Interviewer: The target is the SWIM-type domain-containing protein from Aphis craccivora, possibly just one domain of it: MSIDTNLIGKAAINTAYGLRTEGVAIEAYNKMFKVKTVRAGLTIHSKYPWLCASPDALVLSQNGNINKILEIKCPISCRNKLIFDEDSKKCNLSYLKYENDEIVLKSSHQYYTQCQIIMFVTGLDKCDLFIYNSIKPLLICLEKDELFLKKVILKLEYFYFNYFLPNIISSSNK

The starting minibinder is: GKFNMKLVRSPKDKPLTKEEAKELKEFLRKHGLKAFIQSGNVLVEPSMPEEELEKKVEKVYKEFRKSKQ

Predicted structure:
């Protein structure tokens, strides 16, 4: 029998790690930055209601208003090592780069697109990407990228109405 | 989090006005789904697992749109 059964079990373990660690990461974020966060289950954009999003959490300001999005990543590959090595200036995650004395999220990576679309759908202009491990978490502060969003939303709308929607209706009717 | 392309929209549907977003919030409430408005968008509070919530919200949204025809 193939070793694919072992690989399937590994993928399930990795998913379980992320799910159980998310709550710990949110608690760590709240304590580290002295803020309160709440969950939003689903967000419906008023203009683009076919596009919806579920942020991991919403960060509250001191007066209780919603300040920004919190997105959590708990990379199992870095559960036991530094995410950023200050001595070598090396990022141990492929979606990060060290540039101009800052650690930044690559705009070509799907996490950048995900965070930008969540900001678009919620109407919030800021997103904290908190990359958590028990050794030293890393915070990436993202702002809404209007030029990027203009291009991506146009592509998503074109795809939705010209491809995605017709195929969904056709598949449902069989 | 995540995003997805659900809430099947008729090609003829217009965007929700600010008034319609407030009406949708109330329509969701009548179906047991608490929500609030942020920058004109409707944010539904979690009351059940995310996949179940998405299915229920999509169903309620479609009923809302039918009521506005």
């Amino acid at each position: 029998m193939s070793i694919d059964t072992n690989l399937i079990g590994k993928a399930a373990i990795n998913t379980a790690y992320g799910l159980r660690t998310e709550g710990v990461a949110i608690e760590a974020y709240n304590k580290m930055f002295k803020v309160k966060t709440v969950r939003a289950g689903l967000t419906i954009h008023s203009k683009y209601p076919w596009l919806c999003a579920s942020p991991d959490a919403l960060v509250l300001s001191q007066n209780g208003n919603i300040n920004k999005i919190l997105e959590i990543k708990c990379p199992i590959s870095c559960r036991n090592k530094l995410i950023f090595d200050e001595d070598s200036k090396k990022c141990n995650l492929s979606y990060l780069k060290y540039e101009n004395d800052e650690i930044v999220l690559k705009s070509s990576h799907q996490y950048y697109t995900q965070c930008q679309i969540i900001m678009f759908v919620t109407g919030l202009d800021k997103c904290d990407l908190f990359i958590y491990n028990s050794i030293k978490p890393l915070l990436i502060c993202l702002e809404k990228d209007e030029l990027f969003l203009k291009k991506v939303i146009l592509k998503l709308e074109y795809f939705y109405f010209n491809y995605f929607l017709p195929n969904i209706i056709s598949s449902s009717n069989k | 989090g995540k995003f997805n392309m659900k809430l099947v929209r008729s090609p003829k549907d217009k965007p929700l006005t600010k008034e319609e977003a407030k009406e949708l919030k109330e329509f969701l409430r009548k179906h047991g789904l608490k929500a609030f408005i942020q920058s004109g968008n409707v944010l539904v509070e979690p009351s059940m697992p995310e996949e179940e919530l998405e299915k229920k919200v999509e169903k309620v949204y479609k009923e809302f749109r039918k009521s506005k025809q």

Designer: All structures and binding outcomes here are predictions from computed models, not measurements.

Interviewer: In the first round, do N4F and L43K give the binder better affinity?

Designer: Yes, predicted affinity is better, and the pair becomes the working design. On the binder's first strand, F4 keeps the backbone hydrogen bond to target C52 and adds side-chain contact with target L42 and C52. On the third strand, K43 only grazes target T43, where leucine rested. An aromatic ring suits that nonpolar patch, but neither swap is tested alone.

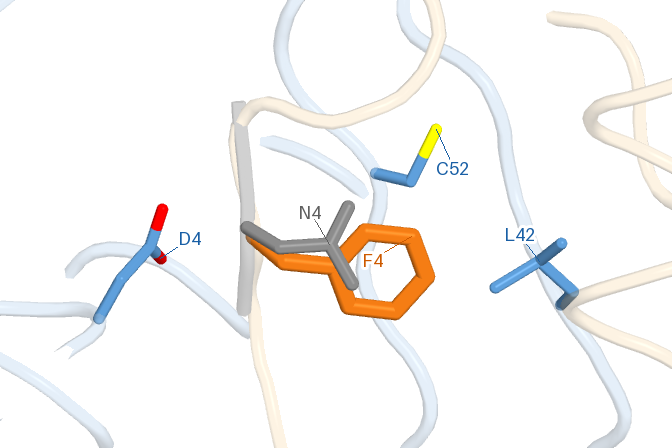
N4F beside target D4, L42 and C52, with the old side chain gray, the new one orange and target residues blue. Throughout, dashed lines are the polar contacts of just the one model drawn; the text follows the consensus of the predictions, so the two can differ.

Interviewer: Does H31N damage binding?

Designer: It doesn't; predicted binding is stable. Neither residue makes lasting target contact from this spot on the binder's first helix. The swap isn't kept.

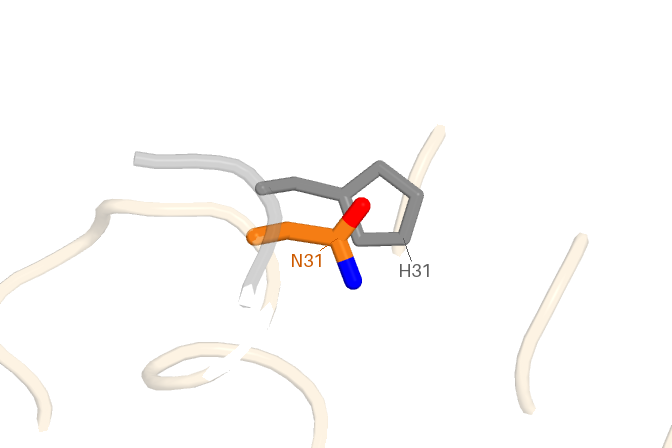
H31N, with no target residue close enough to draw.

Interviewer: Which way, if any, do R9Q and L16W move binding?

Designer: Sharply downward in the prediction, so both are dropped. In the binder's long loop, R9 hydrogen-bonds to target S172, while Q9 loses that bond. W16 keeps leucine's contacts with target S46 and P49 and reaches target I44, but binder Y61 loses P49. The bulky ring may crowd its neighbors, though either swap could be responsible.

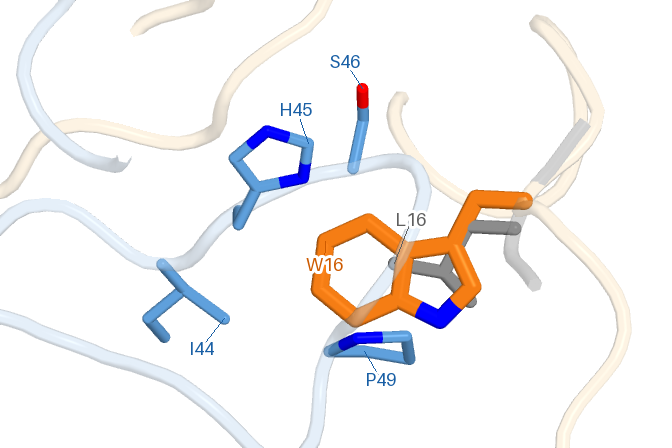
L16W beside target I44, H45, S46 and P49.

Interviewer: Does N41K weaken or strengthen the association?

Designer: It is predicted to weaken it greatly and is discarded. On the third strand, binder N41 lies against target H45 and hydrogen-bonds to the backbone of target S46 and V121. With lysine, no reliable binding arrangement emerges. A long, charged side chain probably cannot reproduce the short amide's bonds.

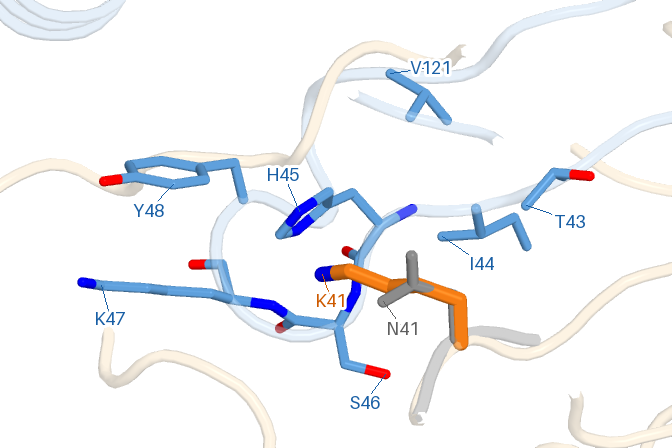
N41K laid onto the earlier pose, near target H45, S46 and V121.

Interviewer: If the binder carried D13S and V44L, would binding get stronger?

Designer: No, the model has it far weaker, so neither stays. Loop residue S13 settles against target F161, which aspartate only brushed. On the third strand, L44 keeps valine's backbone bond to target L42 and adds contact with target L42 and I44. These gains don't explain the loss.

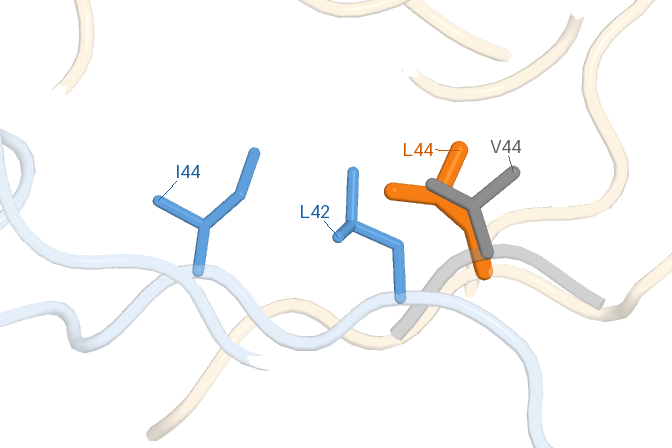
V44L beside target L42 and I44.

Interviewer: Does K2I give better affinity than the working design has?

Designer: No, predicted affinity is about equal, and it isn't adopted. Binder K2 pairs its backbone with target S54, whereas I2 leans on target Q114 and I117. The first strand seems to slip by a residue: binder G1 now pairs with target S54, and binder F3 with target C52. G1 gives up its bonds to target D56, E71 and Q114, so gains and losses may cancel.

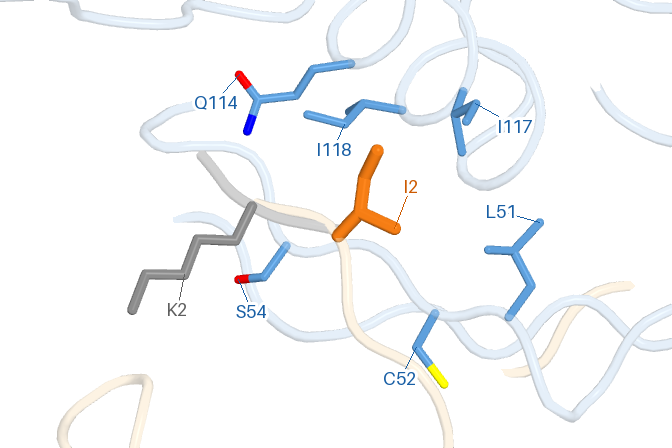
K2I near target S54, Q114 and I117.

Interviewer: Does G40L harm binding?

Designer: It does; predicted binding suffers badly, and glycine stays. Binder G40, in the loop just before the third strand, makes a backbone hydrogen bond to target S46. The leucine variant has no dependable placement on the target. This turn may need glycine's small size or unusual backbone freedom.

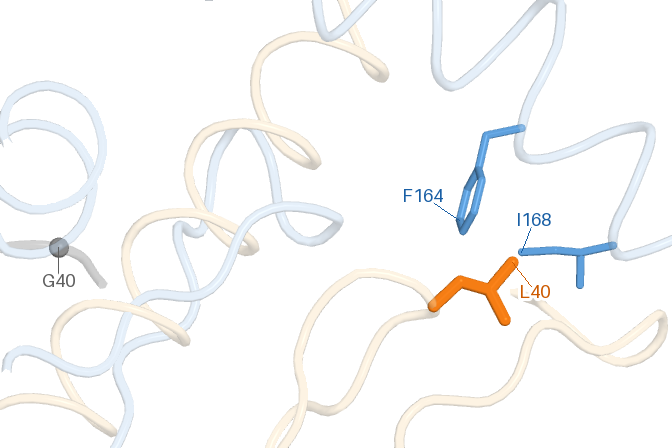
G40L laid onto the earlier pose, near target F164 and I168.

Interviewer: In what direction does L24H take binding?

Designer: Steeply downward, as modelled, so it is set aside. Binder L24, on the first helix, hardly reaches target I44, yet histidine leaves the docking uncertain. So slight a contact doesn't explain that. Perhaps the leucine supports the binder's own core, where a polar ring would fit poorly.

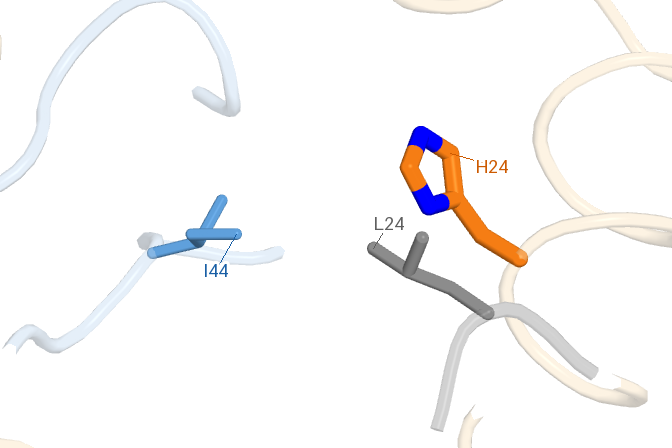
L24H laid onto the earlier pose, near target I44.

Interviewer: Do K2I, P15A and E50I together weaken or strengthen the association?

Designer: They strengthen it in the prediction and all enter the working design. The pose shifts, with I2 against target Q114 and I117, the first strand slipping as before, and binder F4 reaching target W50. Loop residue A15 touches target K47, as proline did. On the second helix, I50 trades glutamate's hydrogen bond to target S54 for contact with target L42 and S54. K2I alone made little difference, so the other swaps, or the combination, probably matter.

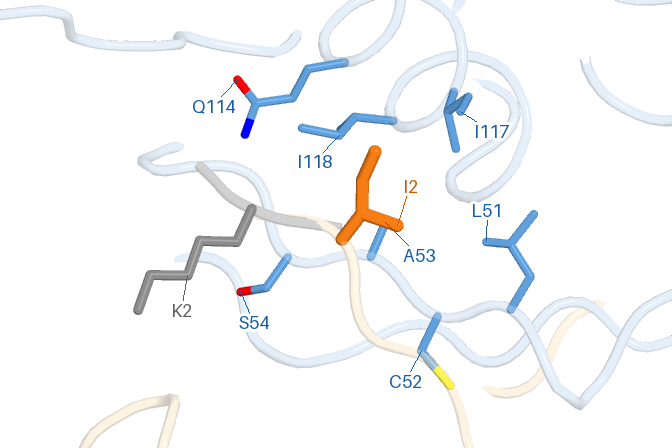
K2I near target C52, S54, Q114 and I117.

Interviewer: With R9Y, would the binder hold on more tightly?

Designer: No, its predicted hold is much weaker, and arginine stays. Binder R9 now lies along target I169, and with tyrosine the model finds no convincing complex. Both variants replacing this arginine fare badly, so its reach or charge may matter, though that contact says little about why.

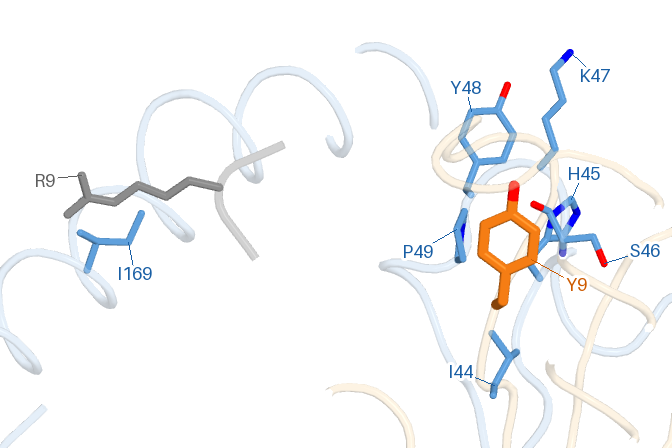
R9Y laid onto the earlier pose, near target K47, P49 and I169.

Interviewer: Do K43E and L53V improve affinity?

Designer: No, computed affinity is about the same, and neither is retained. Binder E43 hydrogen-bonds to target T43, which lysine only skimmed. On the second helix, the shorter V53 loses leucine's contact with target G41, but binder I50 picks it up. The changes may offset each other, or each may matter little.

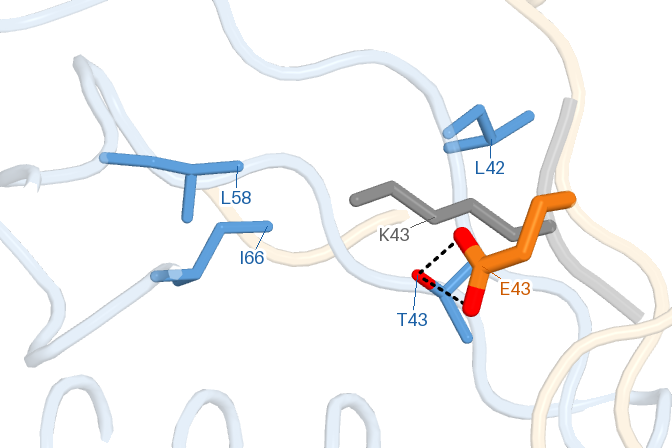
K43E beside target L42, T43, L58 and I66.

Interviewer: Is A15L damaging to binding?

Designer: It isn't; modelled binding holds steady, and alanine remains. Both residues touch target K47, so the larger side chain finds no new partner. Elsewhere, binder I2 gains contacts with target I3 and D4, without evident benefit.

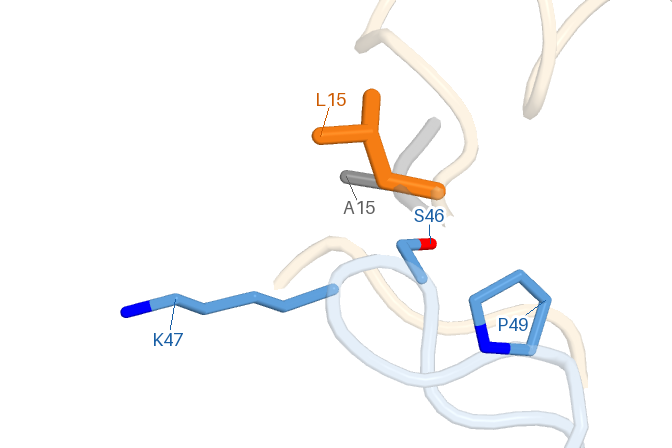
A15L beside target S46, K47 and P49.

Interviewer: Where does V44H move binding?

Designer: Far downward, by prediction, and it is rejected. Binder V44 pairs its backbone with target L42, while the histidine variant has no trustworthy pose. Leucine here also belonged to a much poorer variant, albeit with another swap. I infer that this position favors a compact side chain like valine, whose branching suits a strand.

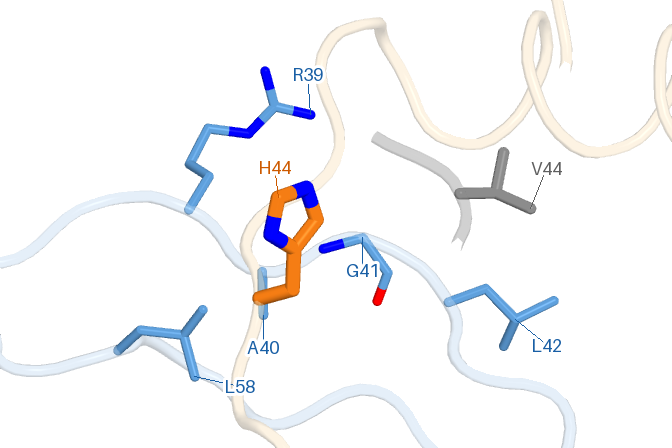
V44H laid onto the earlier pose, near target G41, L42 and L58.

Interviewer: Do E54Q and R65T loosen or tighten the association?

Designer: They do neither in the model, so the working design stands. Both are on the binder's second helix. Q54 has less contact with target L42 than glutamate had, and T65 loses arginine's faint touch on target P49. Binder V57 also leaves target I44. These contacts appear to have some slack.

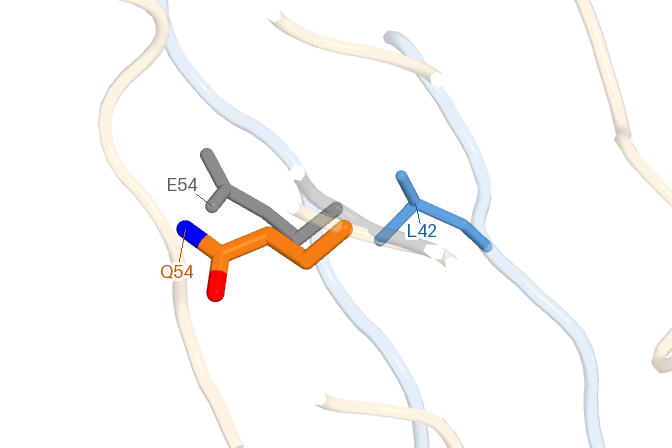
E54Q beside target L42.

Interviewer: Would binding get stronger with F4D, M48Q and V57I?

Designer: No, it is expected to weaken greatly, and none is kept. Binder F4 by now sits among target W50, L51, L156, F159, Y160 and F164. Aspartate abandons that pocket, and the pose shifts. Loop residue Q48 loses methionine's slight contact with target R39, and I57 on the second helix keeps target L42 but loses I44. A charge is costly to bury among oily side chains, making F4D the likeliest cause, though it isn't isolated.

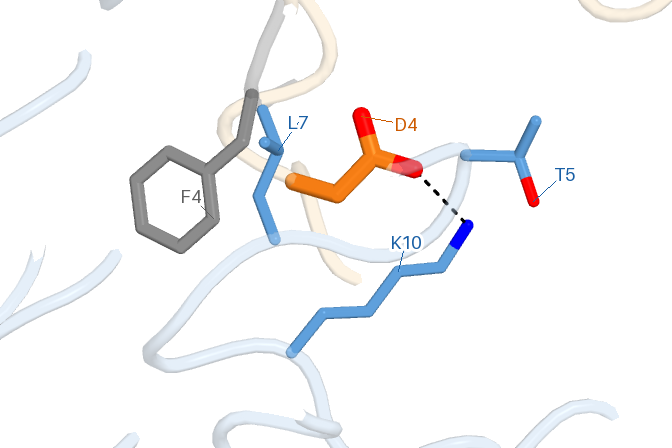
F4D with the old binder laid onto the new pose, near target T5, L7 and K10.

Interviewer: Do K6F, L7Y and I50E give better affinity?

Designer: No, predicted affinity is poorer, and all are dropped. In the long loop, F6 extends lysine's contact with target I168 to Y160, F164 and L165. But Y7 loses leucine's fit against target W50, Y160 and F161, along with its backbone bond to Y160. Binder E50 regains the hydrogen bond to target S54, but leaves L42 and puts a negative charge near target D56. Either the lost fit or that repulsion could outweigh the gain.

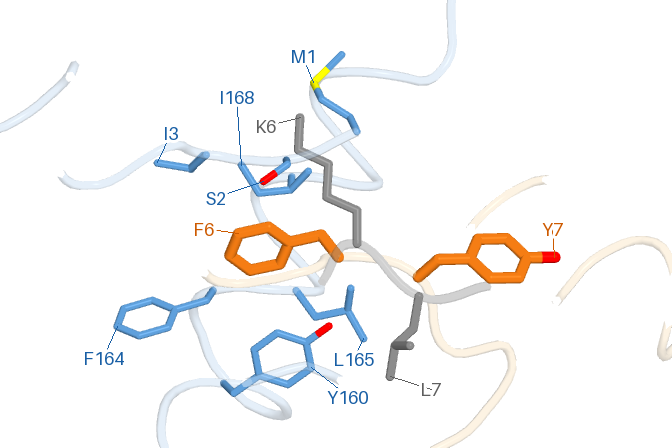
K6F and L7Y near target Y160, F164, L165 and I168.

Interviewer: Does K14Q hurt binding?

Designer: It doesn't; predicted binding improves, and the swap is kept. In the long loop, K14 rests on target F161, whereas Q14 lies against target P49. Binder R9 also loses target I169. A neutral side chain may sit more comfortably by this nonpolar surface, but the contacts don't settle the reason.

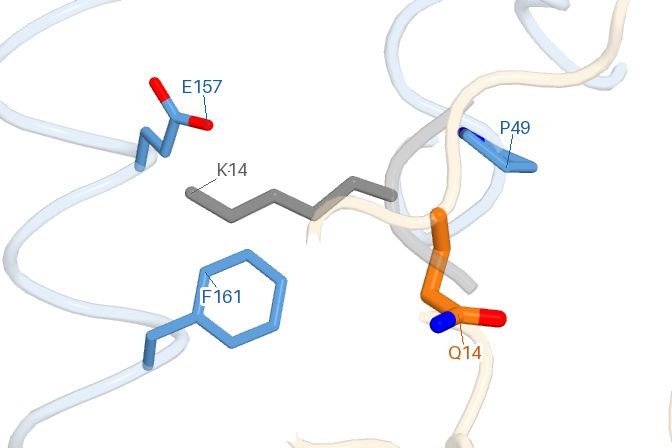
K14Q near target P49, E157 and F161.

Interviewer: Which design comes out best overall?

Designer: That one, carrying K2I, N4F, K14Q, P15A, L43K and E50I. It is predicted to bind far better than the start, with a confidently modelled interface.

Its sequence is: GIFFMKLVRSPKDQALTKEEAKELKEFLRKHGLKAFIQSGNVKVEPSMPIEELEKKVEKVYKEFRKSKQ

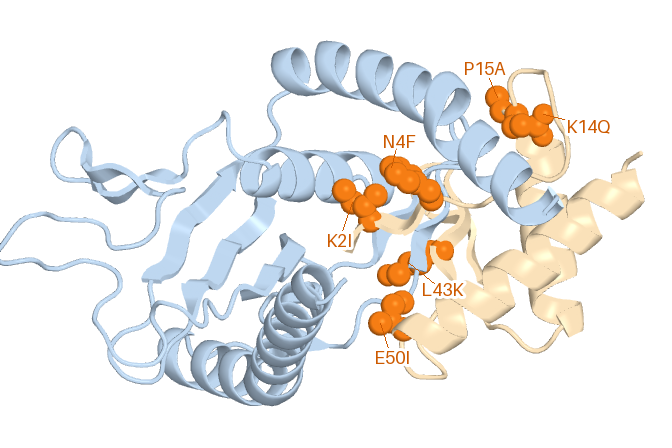
The final complex, with the target pale blue, the binder pale orange and side chains that differ from the start as orange spheres.

Interviewer: So what does this target want from a binder?

Designer: The predictions favor backbone pairing along two stretches of the target. Binder G1, F3 and M5 bond to target S54, C52 and W50, while binder V42, V44 and L16 bond to target I44, L42 and S46.

Around that pairing, they favor nonpolar side chains: aromatic F4 in the pocket lined by target W50, L156, Y160 and F164, L7 against target W50, Y160 and F161, and I2 by target I117. Neutral residues appear to suit binder position 14, by target P49, and position 50, near target D56.

They also favor keeping the binder's glycine at 40, short amide at 41, compact valine at 44, leucine at 24 and probably arginine at 9. Binder positions 15, 31, 43, 54 and 65 look more tolerant. Avoid extra bulk at 40, 41 and 44, and probably any charge in the aromatic pocket or an acid near target D56. Added contacts alone are no assurance of better predicted binding.